# Variants of a minibinder against bacterial cytidylate kinase

Target, bacterial cytidylate kinase: MIIGITGTDGSGKGTIVDYLVTKLGFTHYSSRDLIMQEVTKRGLEPDRVNARVIGNALRAEFGADVIVRKALEKVAENKIENAVIESIRAVKEAETLKQAGGVLLAVDAAPELRYERIVGRGSDTDKVSFSDFQKHEALEMNDPDPNGMQKAKVMEMADHTIFNDCTIPELHLVVDEFLRKYQK

Starting minibinder, 94 residues: SKHRRNFALNKFEKEGKGGQYSIVVTHFLDGEKIETTDINIPDKETFKKAKDEVAEIVDKIRKEKDEKKIQRLIERLKKLLERYQKEYEEYEGQ

Modelled complex:
Amino acid sequence: MIIGITGTDGSGKGTIVDYLVTKLGFTHYSSRDLIMQEVTKRGLEPDRVNARVIGNALRAEFGADVIVRKALEKVAENKIENAVIESIRAVKEAETLKQAGGVLLAVDAAPELRYERIVGRGSDTDKVSFSDFQKHEALEMNDPDPNGMQKAKVMEMADHTIFNDCTIPELHLVVDEFLRKYQK
Amino acid sequence: SKHRRNFALNKFEKEGKGGQYSIVVTHFLDGEKIETTDINIPDKETFKKAKDEVAEIVDKIRKEKDEKKIQRLIERLKKLLERYQKEYEEYEGQ
Repeated sequence: MIIGITGTDGSGKGTIVDYLVTKLGFTHYSSRDLIMQEVTKRGLEPDRVNARVIGNALRAEFGADVIVRKALEKVAENKIENAVIESIRAVKEAETLKQAGGVLLAVDAAPELRYERIVGRGSDTDKVSFSDFQKHEALEMNDPDPNGMQKAKVMEMADHTIFNDCTIPELHLVVDEFLRKYQK
Repeated sequence: SKHRRNFALNKFEKEGKGGQYSIVVTHFLDGEKIETTDINIPDKETFKKAKDEVAEIVDKIRKEKDEKKIQRLIERLKKLLERYQKEYEEYEGQ
């Protein structure tokens, strides 16, 4: 089974990936890790600036779905039975995932809950208002650049959407239900 | 004692004609699954409306502390889901 994950920040995508990997034996293909592999291969320092530059260059030269194609190639080469690809952020990536037989999973939650989860993790939480969080998110959801983030469009393409108002143990039960419907 | 309630909302697209959606609402009480309600939605526009209405009621339940008000909100959620299921059944009967 191949799962591609998309969704809003603070919705619980990382928790779902951790559950799939640590408890259910899925192999994780992270877009960040794949880009960092390319950064290292080119002899560059593996940092956020170089990851952004190299990721943008790969997409500009080889298409918006290049990172997802690289993940799918590794799945096939390594004969991986169960894979999770994180994150699907462009329409072309979602199309490529689905054409390969993957299931697109979107994760969402109430904006106030997502904000609380994000500020509870960060070191500068008292400097970002809920209003500023919503403004920044709106810009990321509808980036007009075809190589940019198209989260709203990708989430609309999802085969399954989890709205996560759950504790971690409850979320695991919700993921189990999703797997039962799509694995057989 | 105080009880903690959570809800999960899932969407399922069915293969075939497209525009078939399902909303699954799972009600948790103190981490235990109490009830799962699965309803069908005929199209994407109706799904967006239903998702938003369910999310609003769930958010109100999360913020509410008065058990009598919580029970009324849960009853509203059940009636909302039943209404959408009846609308779907009428759609299929055309």

The target site comprised a strand from His160 to Phe163, neighbouring loop residues including Asp159, Asp165 and Cys166, and a helical face running from Glu170 to Tyr182. Every structure and outcome described here was computed, and none was measured. Each mutant was compared with its parent, the best design up to that point, and its swaps were carried forward only if it outranked that parent.

## The binder's first two strands and first helix

The first mutant combined Ala8→Leu in the binder's first strand with Asp59→Glu in its first helix, and the modelled interface deteriorated. Neither it nor the starting design could be placed reliably on the target, so no contact explained the loss and neither swap could be singled out.

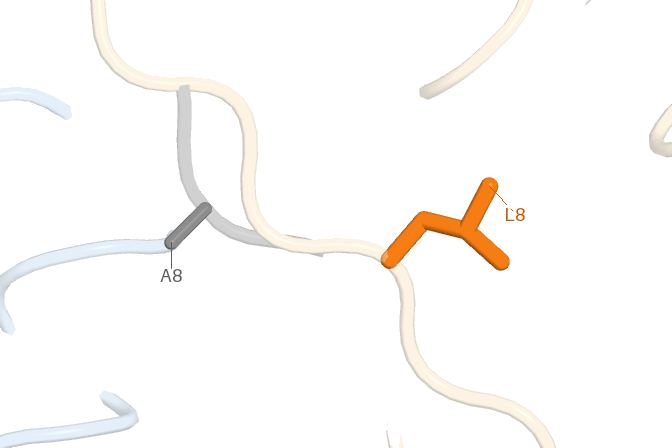
Ala8→Leu, with the old binder laid onto the new pose, the old side chain gray and the new one orange; target residues, blue in close-ups, are too distant to appear here. These views use one predicted model apiece and draw its polar contacts as dashes; the discussion ignores those that don't recur across predictions.

Phe12→Gln, also in the first strand, left the modelled interface essentially unchanged. The binder's placement was uncertain with either side chain, and the starting design remained the parent.

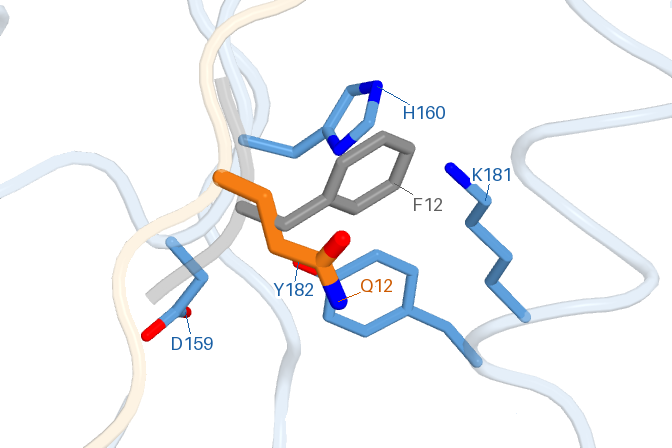
Phe12→Gln, with target Asp159, His160, Lys181 and Tyr182.

With Lys11→Asn in the first strand and Val24→Ile in the second, the modelled interface improved, and this mutant became the parent. A well-defined pose emerged, in which Asn11 formed a backbone-to-backbone hydrogen bond with target Thr161 and Ile24 rested against target Lys181. The larger isoleucine may have reached the hydrocarbon part of that lysine more easily, but this comparison did not separate the swaps.

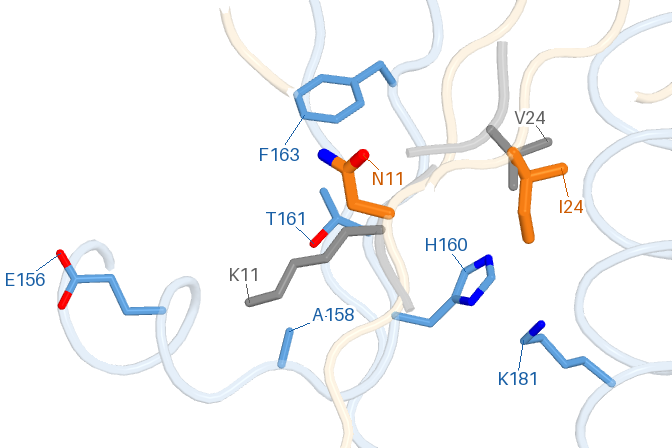
Lys11→Asn and Val24→Ile, with target Glu156, Ala158, His160, Thr161, Phe163 and Lys181.

Pairing Ala8→Ile with the second-strand swap Ser22→Thr made the modelled interface deteriorate sharply. In the parent, Ala8 grazed target Cys166 and Val174, and Ser22 only brushed target Lys181. The mutant had no dependable pose. Either branched side chain could have crowded the interface.

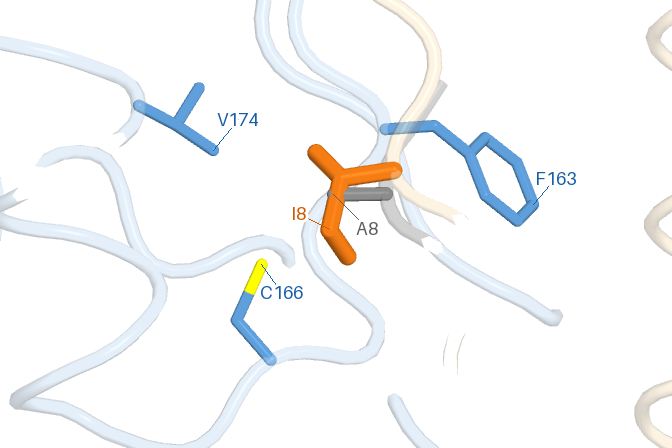
Ala8→Ile, with target Phe163, Cys166 and Val174.

Asn11→Pro and Phe12→Gln were introduced together, and the modelled interface deteriorated severely. Asn11 had bonded to the backbone of target Thr161, while Phe12 had lain against target Lys181 and Tyr182; afterwards the binder's placement was unresolved. Proline lacks an amide hydrogen and distorts strands, which made it the likelier cause on chemical grounds.

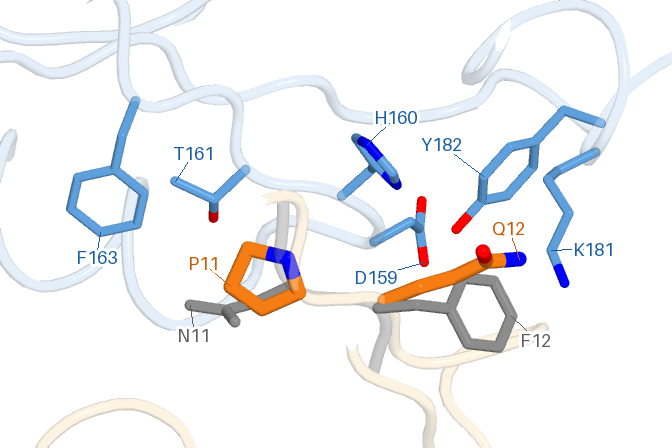
Asn11→Pro and Phe12→Gln, with target Asp159, His160, Thr161, Phe163, Lys181 and Tyr182.

Ala8→Trp alone caused a large deterioration of the modelled interface. Alanine's light contact with target Cys166 and Val174 gave way to an uncertain pose. This suggested that position 8 had little spare room, consistent with the double mutants that placed leucine or isoleucine there.

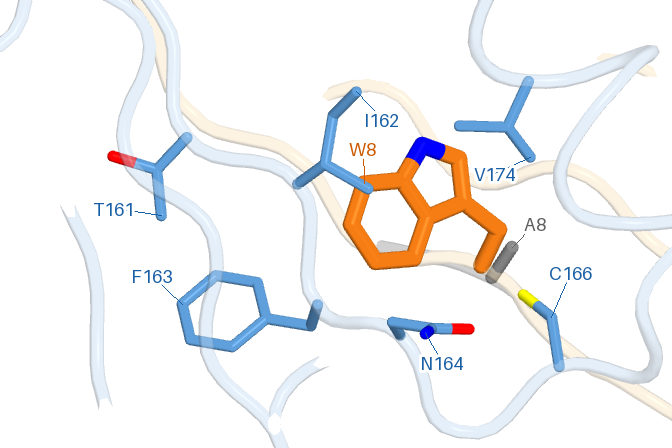
Ala8→Trp, with the mutant laid onto the parent's pose beside target Thr161 to Asn164, Cys166 and Val174.

## Around target Lys181 and Asp159

The modelled interface deteriorated with Asp38→Leu, in the binder's third strand. Asp38 had formed a salt bridge with target Lys181, and the mutant could not be positioned with confidence. Leucine is similar in shape but uncharged, so the negative charge probably helped to hold the pose.

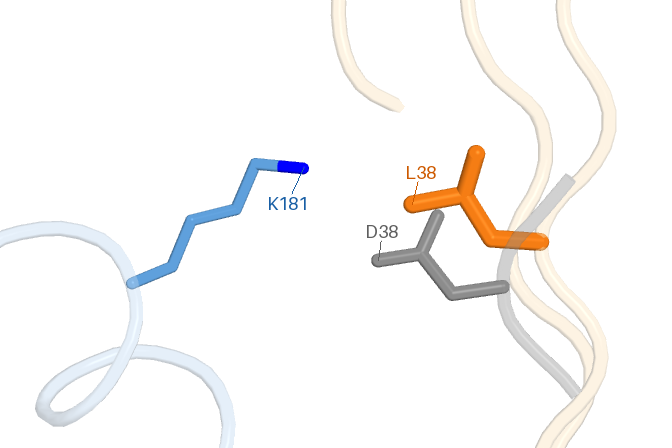
Asp38→Leu, with target Lys181.

When Phe12→Gln was made alone in the parent carrying Asn11 and Ile24, the modelled interface improved greatly, and the swap was kept. Glutamine preserved the contacts with target Lys181 and Tyr182 and added a hydrogen bond to Tyr182, which phenylalanine's ring could not supply. Binder Lys14 also came to lie against target Asp159. The benefit apparently required a binder that was already seated, since the same swap had not helped the starting design or rescued the Pro11 mutant.

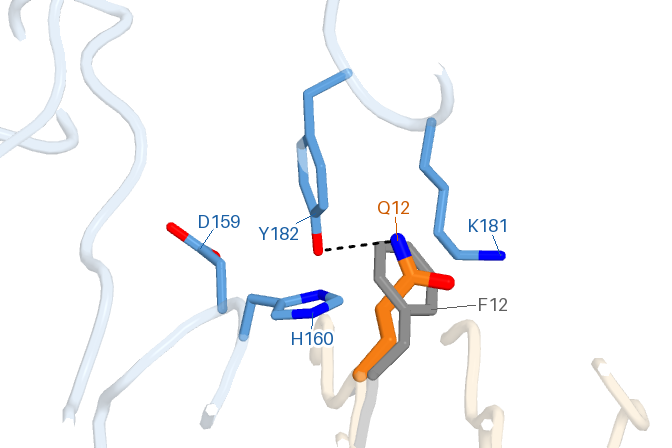
Phe12→Gln, beside target Asp159, His160, Lys181 and Tyr182.

After Ile24→Ser, the modelled interface deteriorated markedly. The small, polar serine scarcely reached target Lys181, against which isoleucine had rested. Binder Asn10, Gln12 and Lys14 also lost their respective contacts with target Ile162, Lys181 and Asp159, suggesting that nonpolar bulk at position 24 steadied the first strand as well.

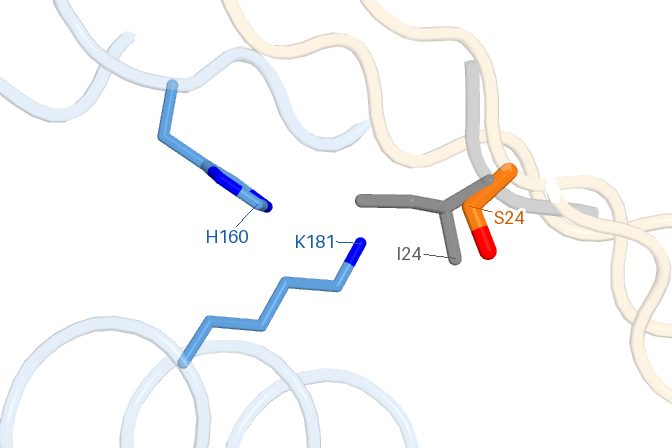
Ile24→Ser, with target His160 and Lys181.

Glu13→Phe, in the first strand, produced a steep deterioration of the modelled interface. Glu13 had paired backbone to backbone with target Asp159, whereas phenylalanine held no lasting contact. The pose shifted, breaking hydrogen bonds from Asn6 to the backbone of target Asp165 and from Gln12 to target Tyr182. Asn10 left target Ile162, and binder Asp59 approached the similarly charged target Glu112. Why a side-chain swap undid a backbone bond was unclear.

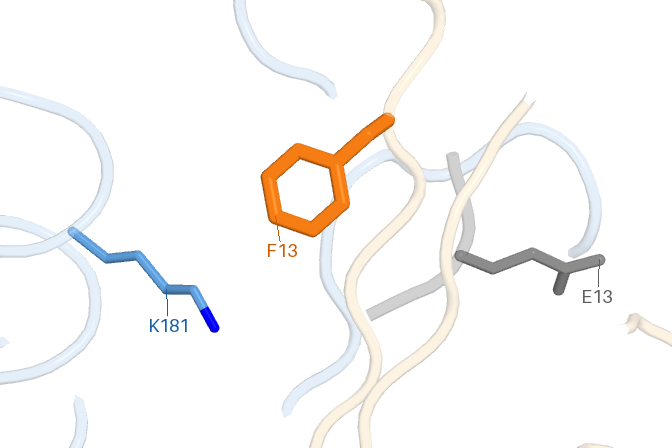
Glu13→Phe, with the old binder laid onto the new pose and target Lys181 drawn.

The modelled interface deteriorated in the Ile24→Glu mutant. Glutamate replaced the nonpolar contact with target Lys181 by a salt bridge, but sat near the negative target Glu177, while binder Asp59 neared target Glu112. Ala8 and Asn10 gained contacts with target Val174, yet Asn6, Asn10 and Gln12 lost theirs with target Asp165, Ile162 and Lys181, respectively. Repulsion and lost contacts seemingly outweighed the new charge pair.

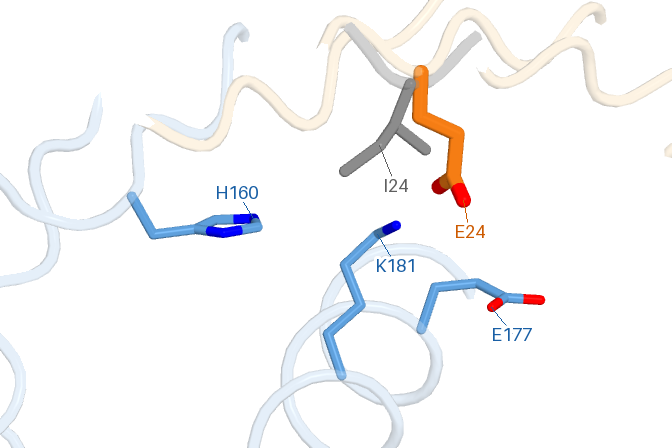
Ile24→Glu, with target His160, Glu177 and Lys181.

## Along the target strand and its flanking loops

Asn6→Pro, in the loop before the binder's first strand, was combined with Asn10→Asp within that strand, and the modelled interface deteriorated greatly. Asn6 had hydrogen-bonded to target Glu170 and the backbone of target Asp165. Asn10 had hydrogen-bonded to target His160 and lain against both it and Ile162. No reliable pose remained. A new negative charge may have suited this acidic site poorly, although neither swap was isolated.

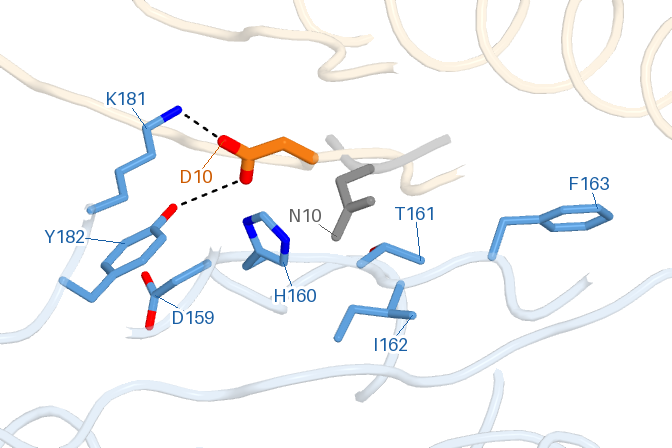
Asn10→Asp, with target Asp159 to Phe163, Lys181 and Tyr182.

Arg5→Val, in the same binder loop, improved the modelled interface and was carried forward. Neither side chain touched the target consistently, so direct contacts did not explain the gain. The pose shifted, however. Binder Phe7 took over from Leu9 as the backbone partner of target Phe163 and also leaned against that residue. Asn6 gave up its hydrogen bonds to target Asp165 and Glu170 and met target Cys166. The strand pairing thus appeared to slide by two residues.

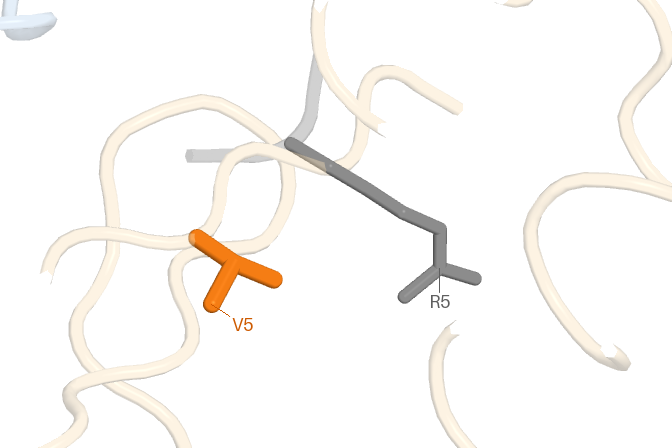
Arg5→Val, with the old binder laid onto the new pose and no target residue near enough to draw.

Asn11→Lys restored the starting residue, and the modelled interface improved, giving a new parent. Position 11, now paired with target Asp159, kept that backbone bond, while lysine added a hydrogen bond to the backbone of target Glu156. Asn10 gained one to target His160, although Ala8 lost contact with target Ile162 and Gln12 with target Asp159. A long, positive side chain plausibly suited this acidic corner. The result hinted that Ile24 had driven the earlier joint gain with Asn11, though the pose had since changed.

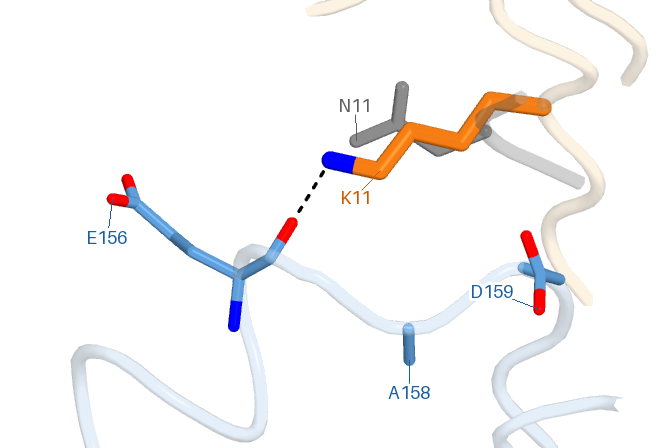
Asn11→Lys, with target Glu156, Ala158 and Asp159.

With Asn6→Pro and the first-helix swap Phe47→Leu, the modelled interface improved, and both were retained. Proline lacked asparagine's hydrogen bond to the backbone of target Phe163 but stayed against target Cys166 and Val174. Binder Arg4 exchanged a hydrogen bond to the backbone of target Asp165 for contacts with Cys166 and Thr167. Ala8 regained target Ile162, and binder Arg62 lost its close packing with target Asp165. Position 47 made no persistent target contact before or after. Proline may have stiffened the loop usefully in this pose, but an indirect contribution from Leu47 could not be excluded.

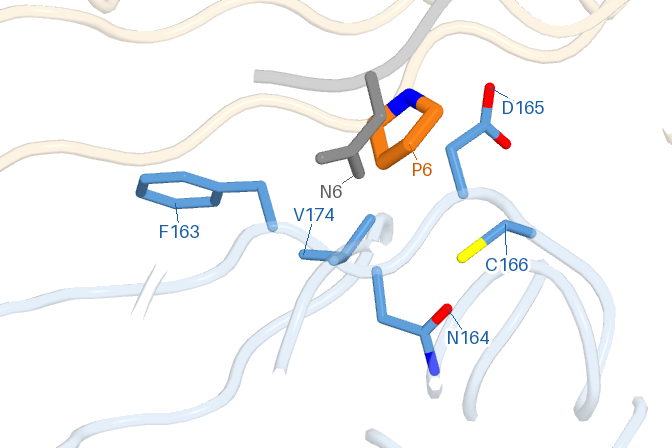
Asn6→Pro, with target Phe163 to Cys166 and Val174.

## The whole interface

The best design overall: SKHRVPFALNKQEKEGKGGQYSIIVTHFLDGEKIETTDINIPDKETLKKAKDEVAEIVDKIRKEKDEKKIQRLIERLKKLLERYQKEYEEYEGQ

It differed from the start by Arg5→Val, Asn6→Pro, Phe12→Gln, Val24→Ile and Phe47→Leu. Its modelled interface was greatly improved and was predicted with confidence.

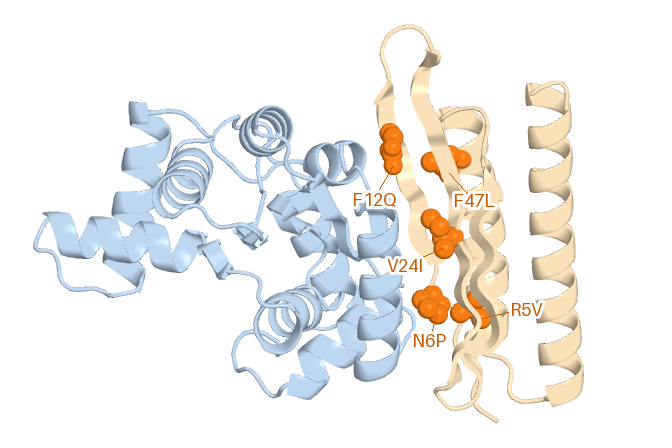
The final complex, with the target pale blue, the binder pale orange and side chains that differ from the start as orange spheres.

The predictions favored a binder strand running alongside the target's, with the backbones of Phe7, Leu9 and Lys11 bonded to target Phe163, Thr161 and Asp159. Along it they favored a small residue at position 8, a neutral hydrogen-bonding residue at 10 facing target His160 and Tyr182, and lysine at 11. Glutamine at 12 helped in an earlier pose, although it was not among the final contacts. Valine at 5 apparently helped indirectly.

Against the target helix, the predictions favored nonpolar bulk at binder position 24 and a negative charge at 38, both directed at target Lys181. Several binder residues that were never varied completed the modelled interface. Phe28 covered target Leu173 and Val174, while Thr26, Lys33 and Thr36 engaged target Glu177. Arg4 and Arg62 formed salt bridges with target Glu170 and Asp165, respectively.

The predictions disfavored bulk at binder position 8, serine or glutamate at 24, leucine at 38 and, in the earlier pose, phenylalanine at 13. Proline at 11 and aspartate at 10 were also suspect, though each was seen only in a double mutant.